Q: The target is the R3H domain protein from Candidatus Woesebacteria: MTEEKVTVKLENFLEEYFKLIELEVTFNVVEEVEVVKVNLKTDGDVAGLLIGAKGKNIYSFQRLLNIIFNREEGQKNIVVNVDDWREKEEDRLEELARKTADHVKETGQPQNLYNLSASQRRIIHTFLAEFEGIKTESQGEGDERFLVVSAS

The starting nanobody, numbered sequentially along its chain, is: QVQLQESGGGLVQAGGSLRLSCAASGSGVRIIGAGWYRQAPGKEREFVAGITELGRTTYADSVKGRFTISRDNAKNTVYLQMNSLKPEDTAVYYCAVGVPGDDDDSSGPGGWDGYWGQGTQVTVSS

Computed backbone of the complex, before any changes:
């Protein structure tokens, strides 16, 4: 046993990281067939900090872990979740998409959706791609980028 | 930074099968959402199939039951399995992928938020 497993390295890093930033976070690291899952559990106040606006913090943290620990060929990608946030967020965005598309069909007027990350806009693009009579297009740059839902 | 490698296109007889692959690479790059689009000569690019980070899939009506989108997270690759191919499936097929941190770089065709491949030709002969 001359080399630590990536799961152990991740666990050690996560323990020190959350201690340094003084957040109370329970975590587990599970190696699965296709990925290494980092599951974070915490109280609601801390969950919001870990997720960040539009999920920016959780996605940036995931990217950081992959840069540090997913450096060699054959290593699995690391996926981070906080409680069931990713699942709930997809459901919320699909409901928003559906309501927006219904409104556009009823009024004939385009609707702009602001304050969404690229990941969030992609979920809406994907969900609405099969909607009859609806098209979607992201416009703008950076933090001001927005999604247009319109009649086609 | 983000590099996409598409493969699997080519010439096939009607009724045949092809599997398209789209592999993403780059430090810390991970596919978080993906789709396949196609464009036949003289037509607009159209949606074929999509998959979200959590694995929810959607399909155009014209390909339901024949095509399957899938993803291999360990290989950072998305696939399109195309069965029972028809001459009307002839087109250039494009993968579109989203990766973390791509908010400023996602201005591909059709306003998709992410990166597009260069396209691969699929030709179905009768």
């Amino acid at each position: 046993m001359t080399e630590e497993k990536v799961t152990v390295k991740l666990e050690n890093f996560l323990e020190e990281y959350f201690k340094l930033i003084e957040l109370e976070v329970t975590f587990n690291v599970v190696e699965e067939v296709e990925v290494v899952k980092v599951n974070l559990k915490t109280d609601g106040d801390v969950a919001g900090l870990l997720i960040g606006a539009k999920g920016k913090n959780i996605y940036s943290f995931q990217r950081l872990l992959n840069i540090i620990f997913n450096r060699e060929e054959g290593q699995k990608n690391i996926v981070v979740n906080v409680d069931d946030w990713r699942e709930k967020e997809e459901d919320r965005l699909e409901e928003l998409a559906r309501k927006t598309a219904d409104h556009v069909k009823e009024t004939g007027q385009p609707q702009n959706l602001y304050n969404l990350s690229a990941s969030q806009r992609r979920i809406i693009h994907t969900f609405l791609a099969e909607f009859e009579g609806i098209k979607t297009e992201s416009q703008g740059e950076g933090d001001e980028r927005f999604l247009v839902v319109s009649a086609s | 930074q983000v590099q996409l490698q598409e493969s699997g296109g080519g010439l096939v007889q009607a009724g045949g099968s092809l599997r398209l692959s789209c592999a993403a690479s780059g430090s810390g790059v991970r596919i978080i959402g993906a789709g396949w689009y196609r464009q036949a000569p003289g037509k607009e690019r159209e949606f074929v199939a999509g998959i979200t980070e959590l694995g929810r899939t959607t399909y155009a009506d014209s390909v339901k039951g024949r095509f399957t989108i899938s993803r291999d997270n360990a290989k950072n690759t998305v696939y399109l399995q195309m069965n029972s191919l028809k001459p009307e499936d002839t087109a250039v097929y494009y993968c579109a992928v989203g990766v973390p941190g791509d908010d400023d770089d996602s201005s591909g065709p059709g306003g998709w938020d992410g990166y597009w491949g260069q396209g691969t030709q699929v030709t179905v002969s009768s």

A: All structures and binding effects here are computed, not measured, and may be mistaken.

Q: In the nanobody's CDR3, Trp112 packs against the target's Arg122 and His125. What does Trp112Phe do?

A: Predicted affinity is higher, making this the best design so far. Phenylalanine keeps both contacts, and its smaller ring may make room for the nanobody's Tyr37, which now hydrogen-bonds to His125.

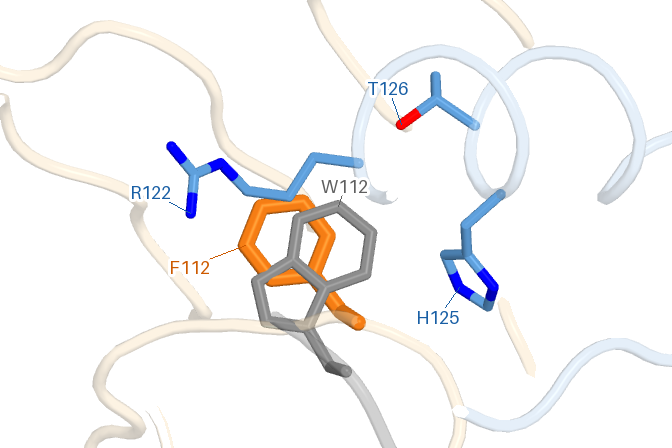
Trp112Phe beside target Arg122, His125 and Thr126, with the old side chain gray, the new one orange and target residues blue. Dashes in these pictures mark polar contacts in a single prediction; only those that persist from model to model count as bonds in the text.

Q: CDR1's Gly33 has no steady contact, while CDR3's Asp103 touches target Ser117 and hydrogen-bonds to Ala118's backbone. What about adding Gly33Asp and Asp103Glu?

A: Computed binding goes up, and both are carried forward. The pose shifts, with Asp33 forming a salt bridge to target Arg122 and the longer Glu103 reaching Arg121. Acids appear to suit this basic patch, though neither mutation is tested alone.

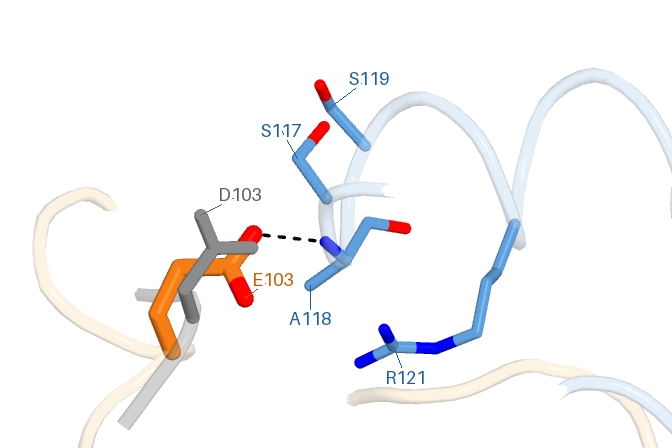
Asp103Glu near target Ser117, Ala118 and Arg121.

Q: Gly111's backbone bonds to target His125. Asp113 forms salt bridges with target Arg121 and Arg145 and hydrogen bonds with Arg122 and Ser138. How do Gly111Asn and Asp113Asn fare?

A: Predicted affinity is much lower. Asn111 gains hydrogen bonds along the target's Thr136–Ser138 strand, but neutral Asn113 only grazes its partners. The lost salt bridges probably outweigh the gains.

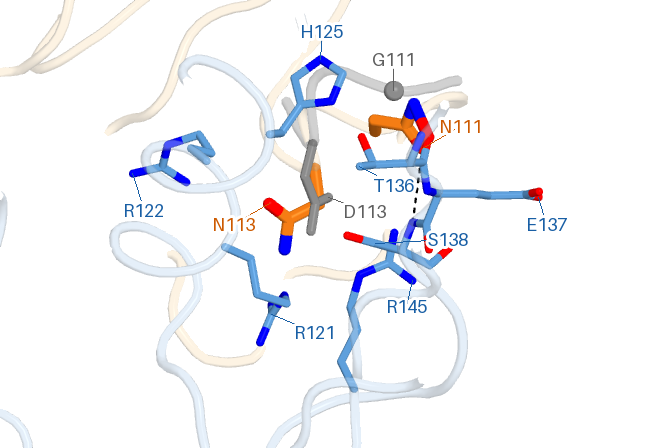
Asp113Asn and Gly111Asn near target Arg121, His125, Ser138 and Arg145.

Q: CDR2's Arg56 pairs with target Glu94, Glu103 with Arg121, and Gly108's backbone with Arg145; Ser106 has no steady partner. What about Arg56Lys, Glu103Asp, Ser106Gly and Gly108Ala?

A: The predicted effect is neutral, so they are not kept. Lys56 loses its salt bridge, positions 106 and 108 merely brush the target, and Asp103 still reaches Arg121. That suggests the extra length of Glu103 is unnecessary.

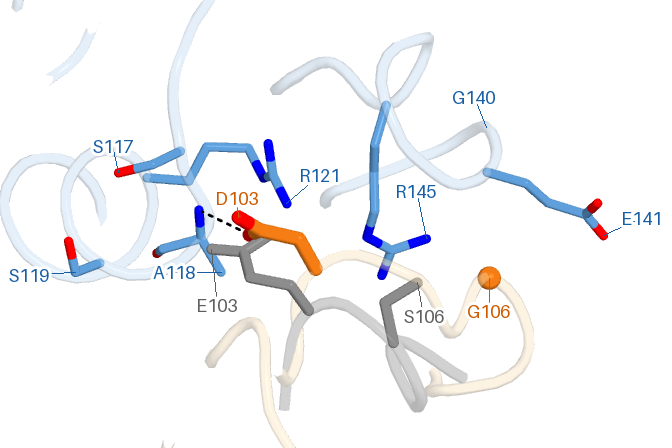
Glu103Asp and Ser106Gly near target Ala118, Arg121 and Arg145.

Q: And Gly111Pro alone, where the backbone bonds to target His125?

A: Computed binding holds level, and glycine stays. Proline preserves the bond, although neighboring Phe112 loses its own. The loop apparently tolerates a rigid residue here.

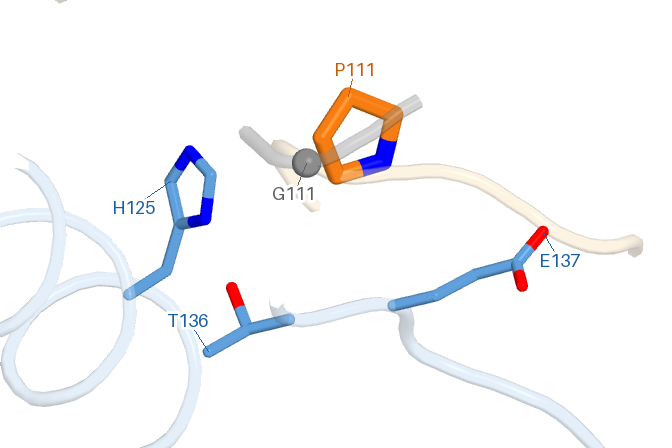
Gly111Pro beside target His125, Thr136 and Glu137.

Q: CDR2's Leu54 rests on target Val79 and Arg86, Gly111 and Phe112 engage His125, Phe112 also meets Arg122, and Ser106 is free. What follows from Leu54Val, Ser106Gly, Gly111Ser and Phe112Gln?

A: The predicted effect is negative. In a shifted pose, Val54 meets target Arg86, Glu87 and Glu90, Ser111 bonds to Arg145, and Gln112 scarcely reaches His125. Losing the aromatic ring is one plausible cause among several.

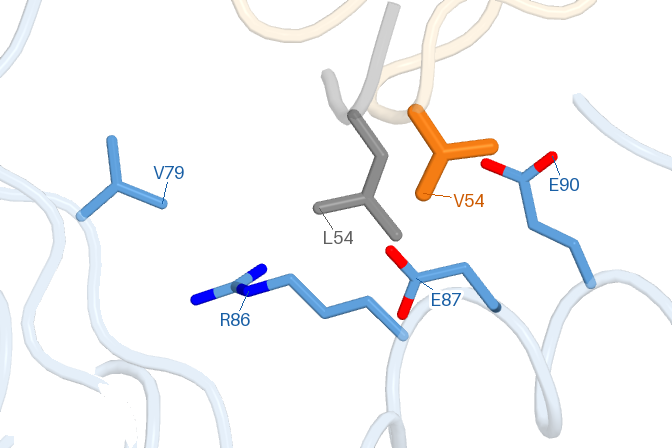
Leu54Val near target Val79, Arg86, Glu87 and Glu90.

Q: Gly98 in CDR3 just grazes target Arg122. What does Gly98Tyr do?

A: Computed binding goes down sharply. Tyrosine packs on Arg122, but the nanobody's Asp102 loses its salt bridge to that arginine, and bonds to target Glu34 and Asn77 disappear. The bulky ring probably crowds the interface.

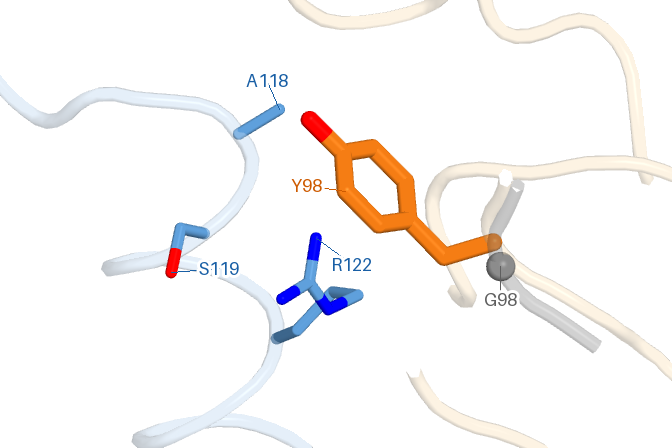
Gly98Tyr near target Ala118, Ser119 and Arg122.

Q: CDR1's Ile31 bonds through its backbone to target Asn77, and Asp113 bridges Arg121 and Arg145. How about Ile31Leu with Asp113Thr?

A: This mutant's predicted affinity is far lower. Leu31 keeps its bond, whereas Thr113 loses the salt bridges and hydrogen bonds. As with asparagine there, the missing negative charge is the likely cause.

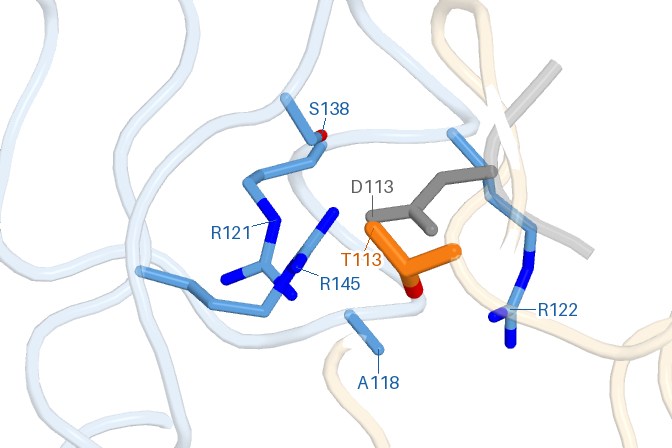
Asp113Thr near target Arg121, Arg122, Ser138 and Arg145.

Q: Gly108 makes a backbone hydrogen bond to target Arg145. What happens with Gly108Gln?

A: Predicted affinity is essentially unchanged, so glycine remains. The bond survives, presumably because it needs no particular side chain.

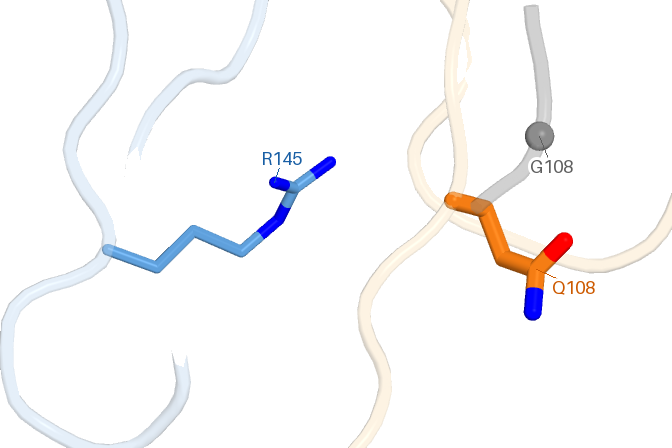
Gly108Gln beside target Arg145.

Q: Leu54 lies against target Val79 and Arg86, and Glu103 engages Ser117, Ala118 and Arg121. What about Leu54Phe and Glu103Gln?

A: Computed binding goes down. Phe54 adds contacts with target Lys37 and Asn81, but Gln103 loses its salt bridge and backbone contact. Removing the charge may cost more than the ring adds.

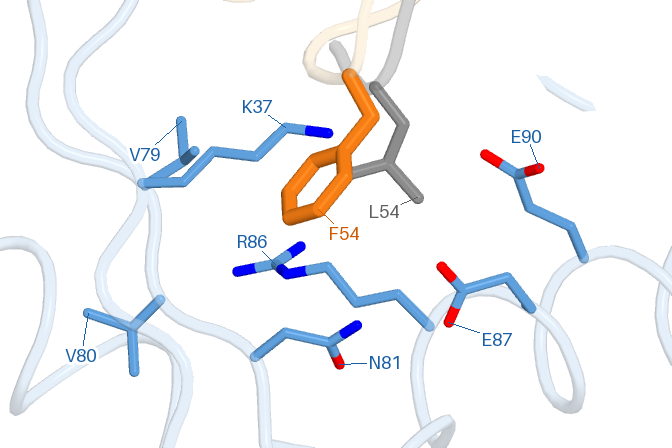
Leu54Phe among target Lys37, Val79, Asn81 and Arg86.

Q: Phe112 packs on target Arg122 and His125. How does Phe112Glu fare?

A: The predicted effect is strongly negative. Glutamate finds no steady partner, and its neighbors Gly111 and Asp113 lose backbone bonds to the target. Despite the nearby arginines, this position seems to need a ring's broad surface.

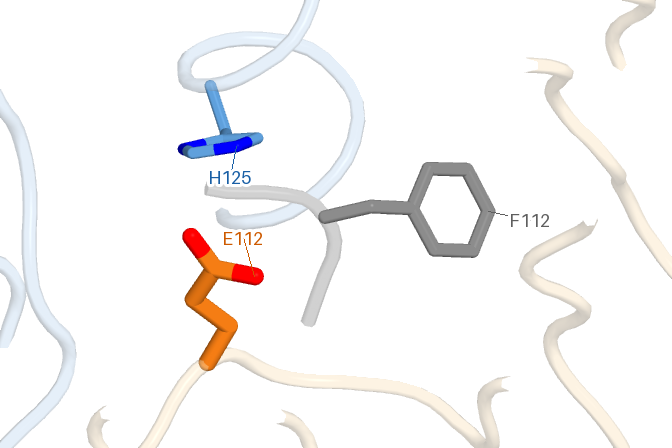
Phe112Glu near target His125, with the old binder laid onto the new pose.

Q: CDR2's Glu53 bonds to target Gln62 and forms a salt bridge with Arg86, while Gly110 brushes Glu137 and Ser138. What do Glu53Gln and Gly110Arg do?

A: Predicted affinity is much lower. Gln53 touches target Val79 but trades the salt bridge for a hydrogen bond, and Arg110 sits at the edge of target Arg145. Weaker attraction, repulsion between arginines, or both could be responsible.

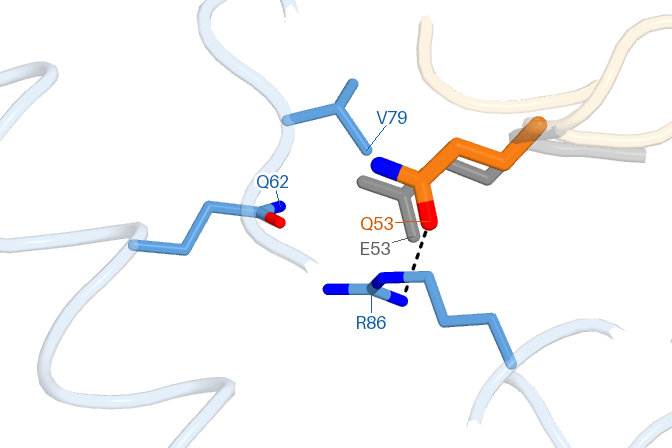
Glu53Gln near target Gln62, Val79 and Arg86.

Q: Arg56 pairs with target Glu94, Gly98 grazes Arg122, Gly111 bonds to His125, and CDR2's Thr52 has no steady contact. What about Thr52Ile, Arg56Leu, Gly98Val and Gly111Tyr?

A: Computed binding goes down steeply. The complex is too uncertain to read contacts from, though added bulk at 98 would echo the tyrosine result.

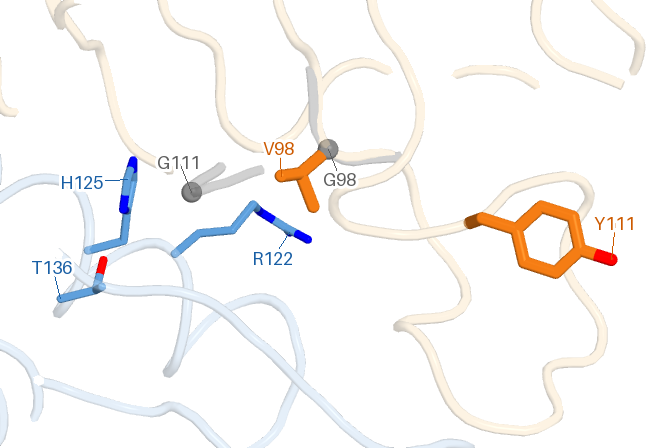
Gly111Tyr and Gly98Val near target Arg122, His125 and Thr136, with the mutant laid onto the earlier design's pose.

Q: CDR3's Pro100 lacks a steady partner, and Gly108's backbone bonds to target Arg145. How do Pro100Glu and Gly108Glu fare?

A: The predicted effect is positive, and this becomes the best design so far. Glu100 packs against target Arg63, while Glu108 has no steady contact. Extra negative charge may suit the surrounding arginines, but Asp102's salt bridge to target Arg122 is lost, so the contacts explain little.

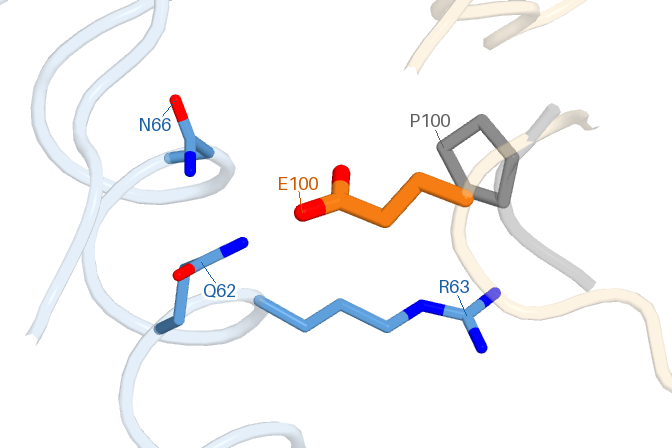
Pro100Glu near target Gln62, Arg63 and Asn66.

Q: In that design, CDR1's Arg30 lies against target Asn66 and Asn77, and CDR3's Ser107 is free. What about Arg30Asn with Ser107Gly?

A: Predicted affinity is lower. Asn30 hardly reaches Asn77, Gly107 finds no partner, and the nanobody's Gly110 loses a backbone bond to target His125. Reduced packing or a looser CDR3 could contribute.

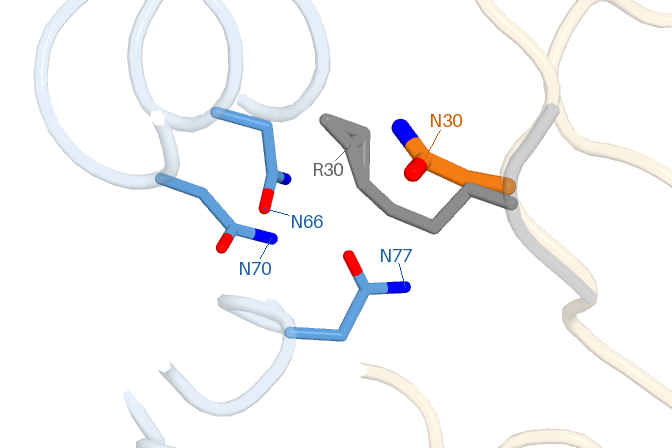
Arg30Asn near target Asn66, Asn70 and Asn77.

Q: Besides Arg30's contacts with those asparagines, Ile32 brushes target Arg122, Gly50 brushes Thr126, and Arg56 pairs with Glu90 and Glu94. What do Arg30Ser, Ile32Leu, Gly50Pro and Arg56Asn do?

A: Computed binding goes down. The pose shifts, Pro50 packs on Thr126, and Leu32 remains marginal. Ser30 and Asn56 lose steady contact, perhaps because they are too short to replace the arginines here.

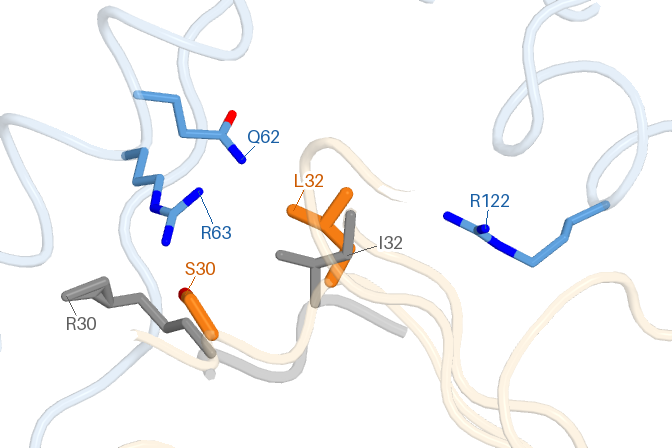
Arg30Ser and Ile32Leu near target Gln62, Arg63 and Arg122, with the old binder laid onto the new pose.

Q: Val29 and Val99 have no steady contacts, Arg30 rests on target Asn66 and Asn77, and Gly111 now only skims His125 and Thr136. How about Val29Leu, Arg30Asn, Val99Thr and Gly111Pro?

A: Predicted affinity is higher, and all four are kept. Leu29 reaches target Arg63, Asn30 hydrogen-bonds to Asn77, Thr99 grazes Arg122, and Pro111's backbone bonds to His125. Arg30Asn and Gly111Pro appeared earlier without a gain, so the benefit may come from the other two or from the combination.

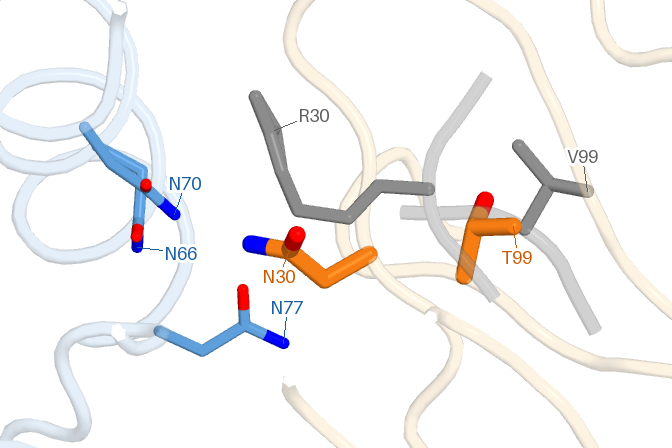
Arg30Asn and Val99Thr, with target Asn66, Asn70 and Asn77.

Q: CDR2's Thr58 bonds to the backbone of target Thr126 and touches Glu130, while Phe112 packs on Arg122 and His125. What about Thr58Val and Phe112Trp?

A: Computed binding stays about the same, so neither is kept. Val58 retains its packing without the hydrogen bond, and Trp112 still meets Arg122. Target His125 swaps its bond from Tyr37 to Asp113, which may offset the losses.

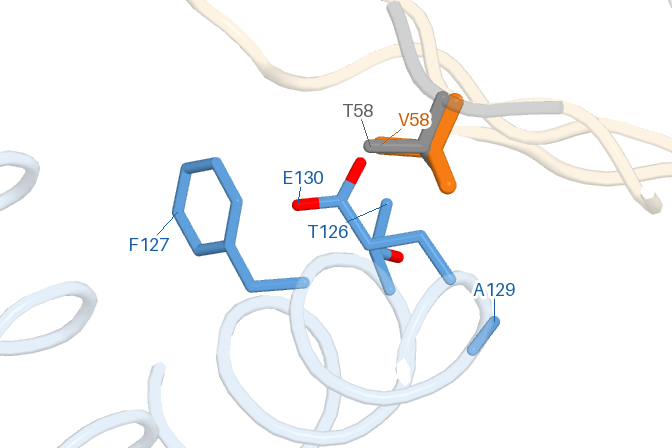
Thr58Val near target Thr126, Phe127, Ala129 and Glu130.

Q: Which design is best overall?

A: It combines Val29Leu, Arg30Asn, Gly33Asp, Val99Thr, Pro100Glu, Asp103Glu, Gly108Glu, Gly111Pro and Trp112Phe. Its predicted affinity is much higher than the starting nanobody's, and its modelled interface is confident.

Its sequence is: QVQLQESGGGLVQAGGSLRLSCAASGSGLNIIDAGWYRQAPGKEREFVAGITELGRTTYADSVKGRFTISRDNAKNTVYLQMNSLKPEDTAVYYCAVGTEGDEDDSSEPGPFDGYWGQGTQVTVSS

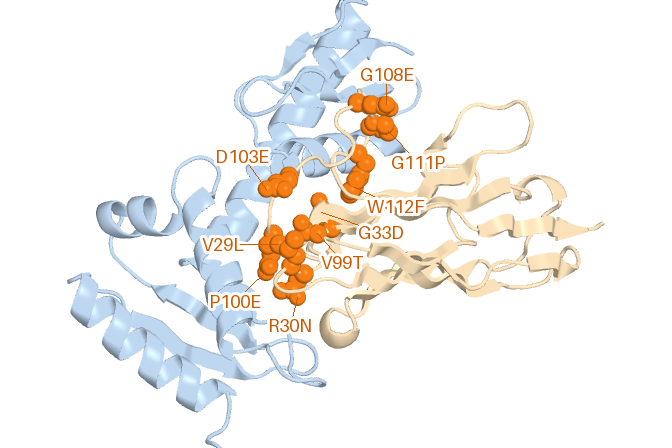
The whole final complex, with the target pale blue, the binder pale orange and side chains differing from the start as orange spheres.

Q: What does this target want from a binder?

A: The predictions favor an aromatic ring at nanobody position 112, against target Arg122 and His125, and aspartate at 113, between Arg121 and Arg145. They also favor acids at 33 and 53, facing target Arg122 and Arg86, and probably at 100 and 103, although these were only changed alongside other mutations. Leu54 and Arg56 hold the target's helix from Arg86 to Glu94. Glycine suits position 98, glycine or proline suits 111, and 108 is tolerant.

They disfavor bulk at 98, a polar replacement for the ring at 112, and neutralizing the acids that face the target's arginines.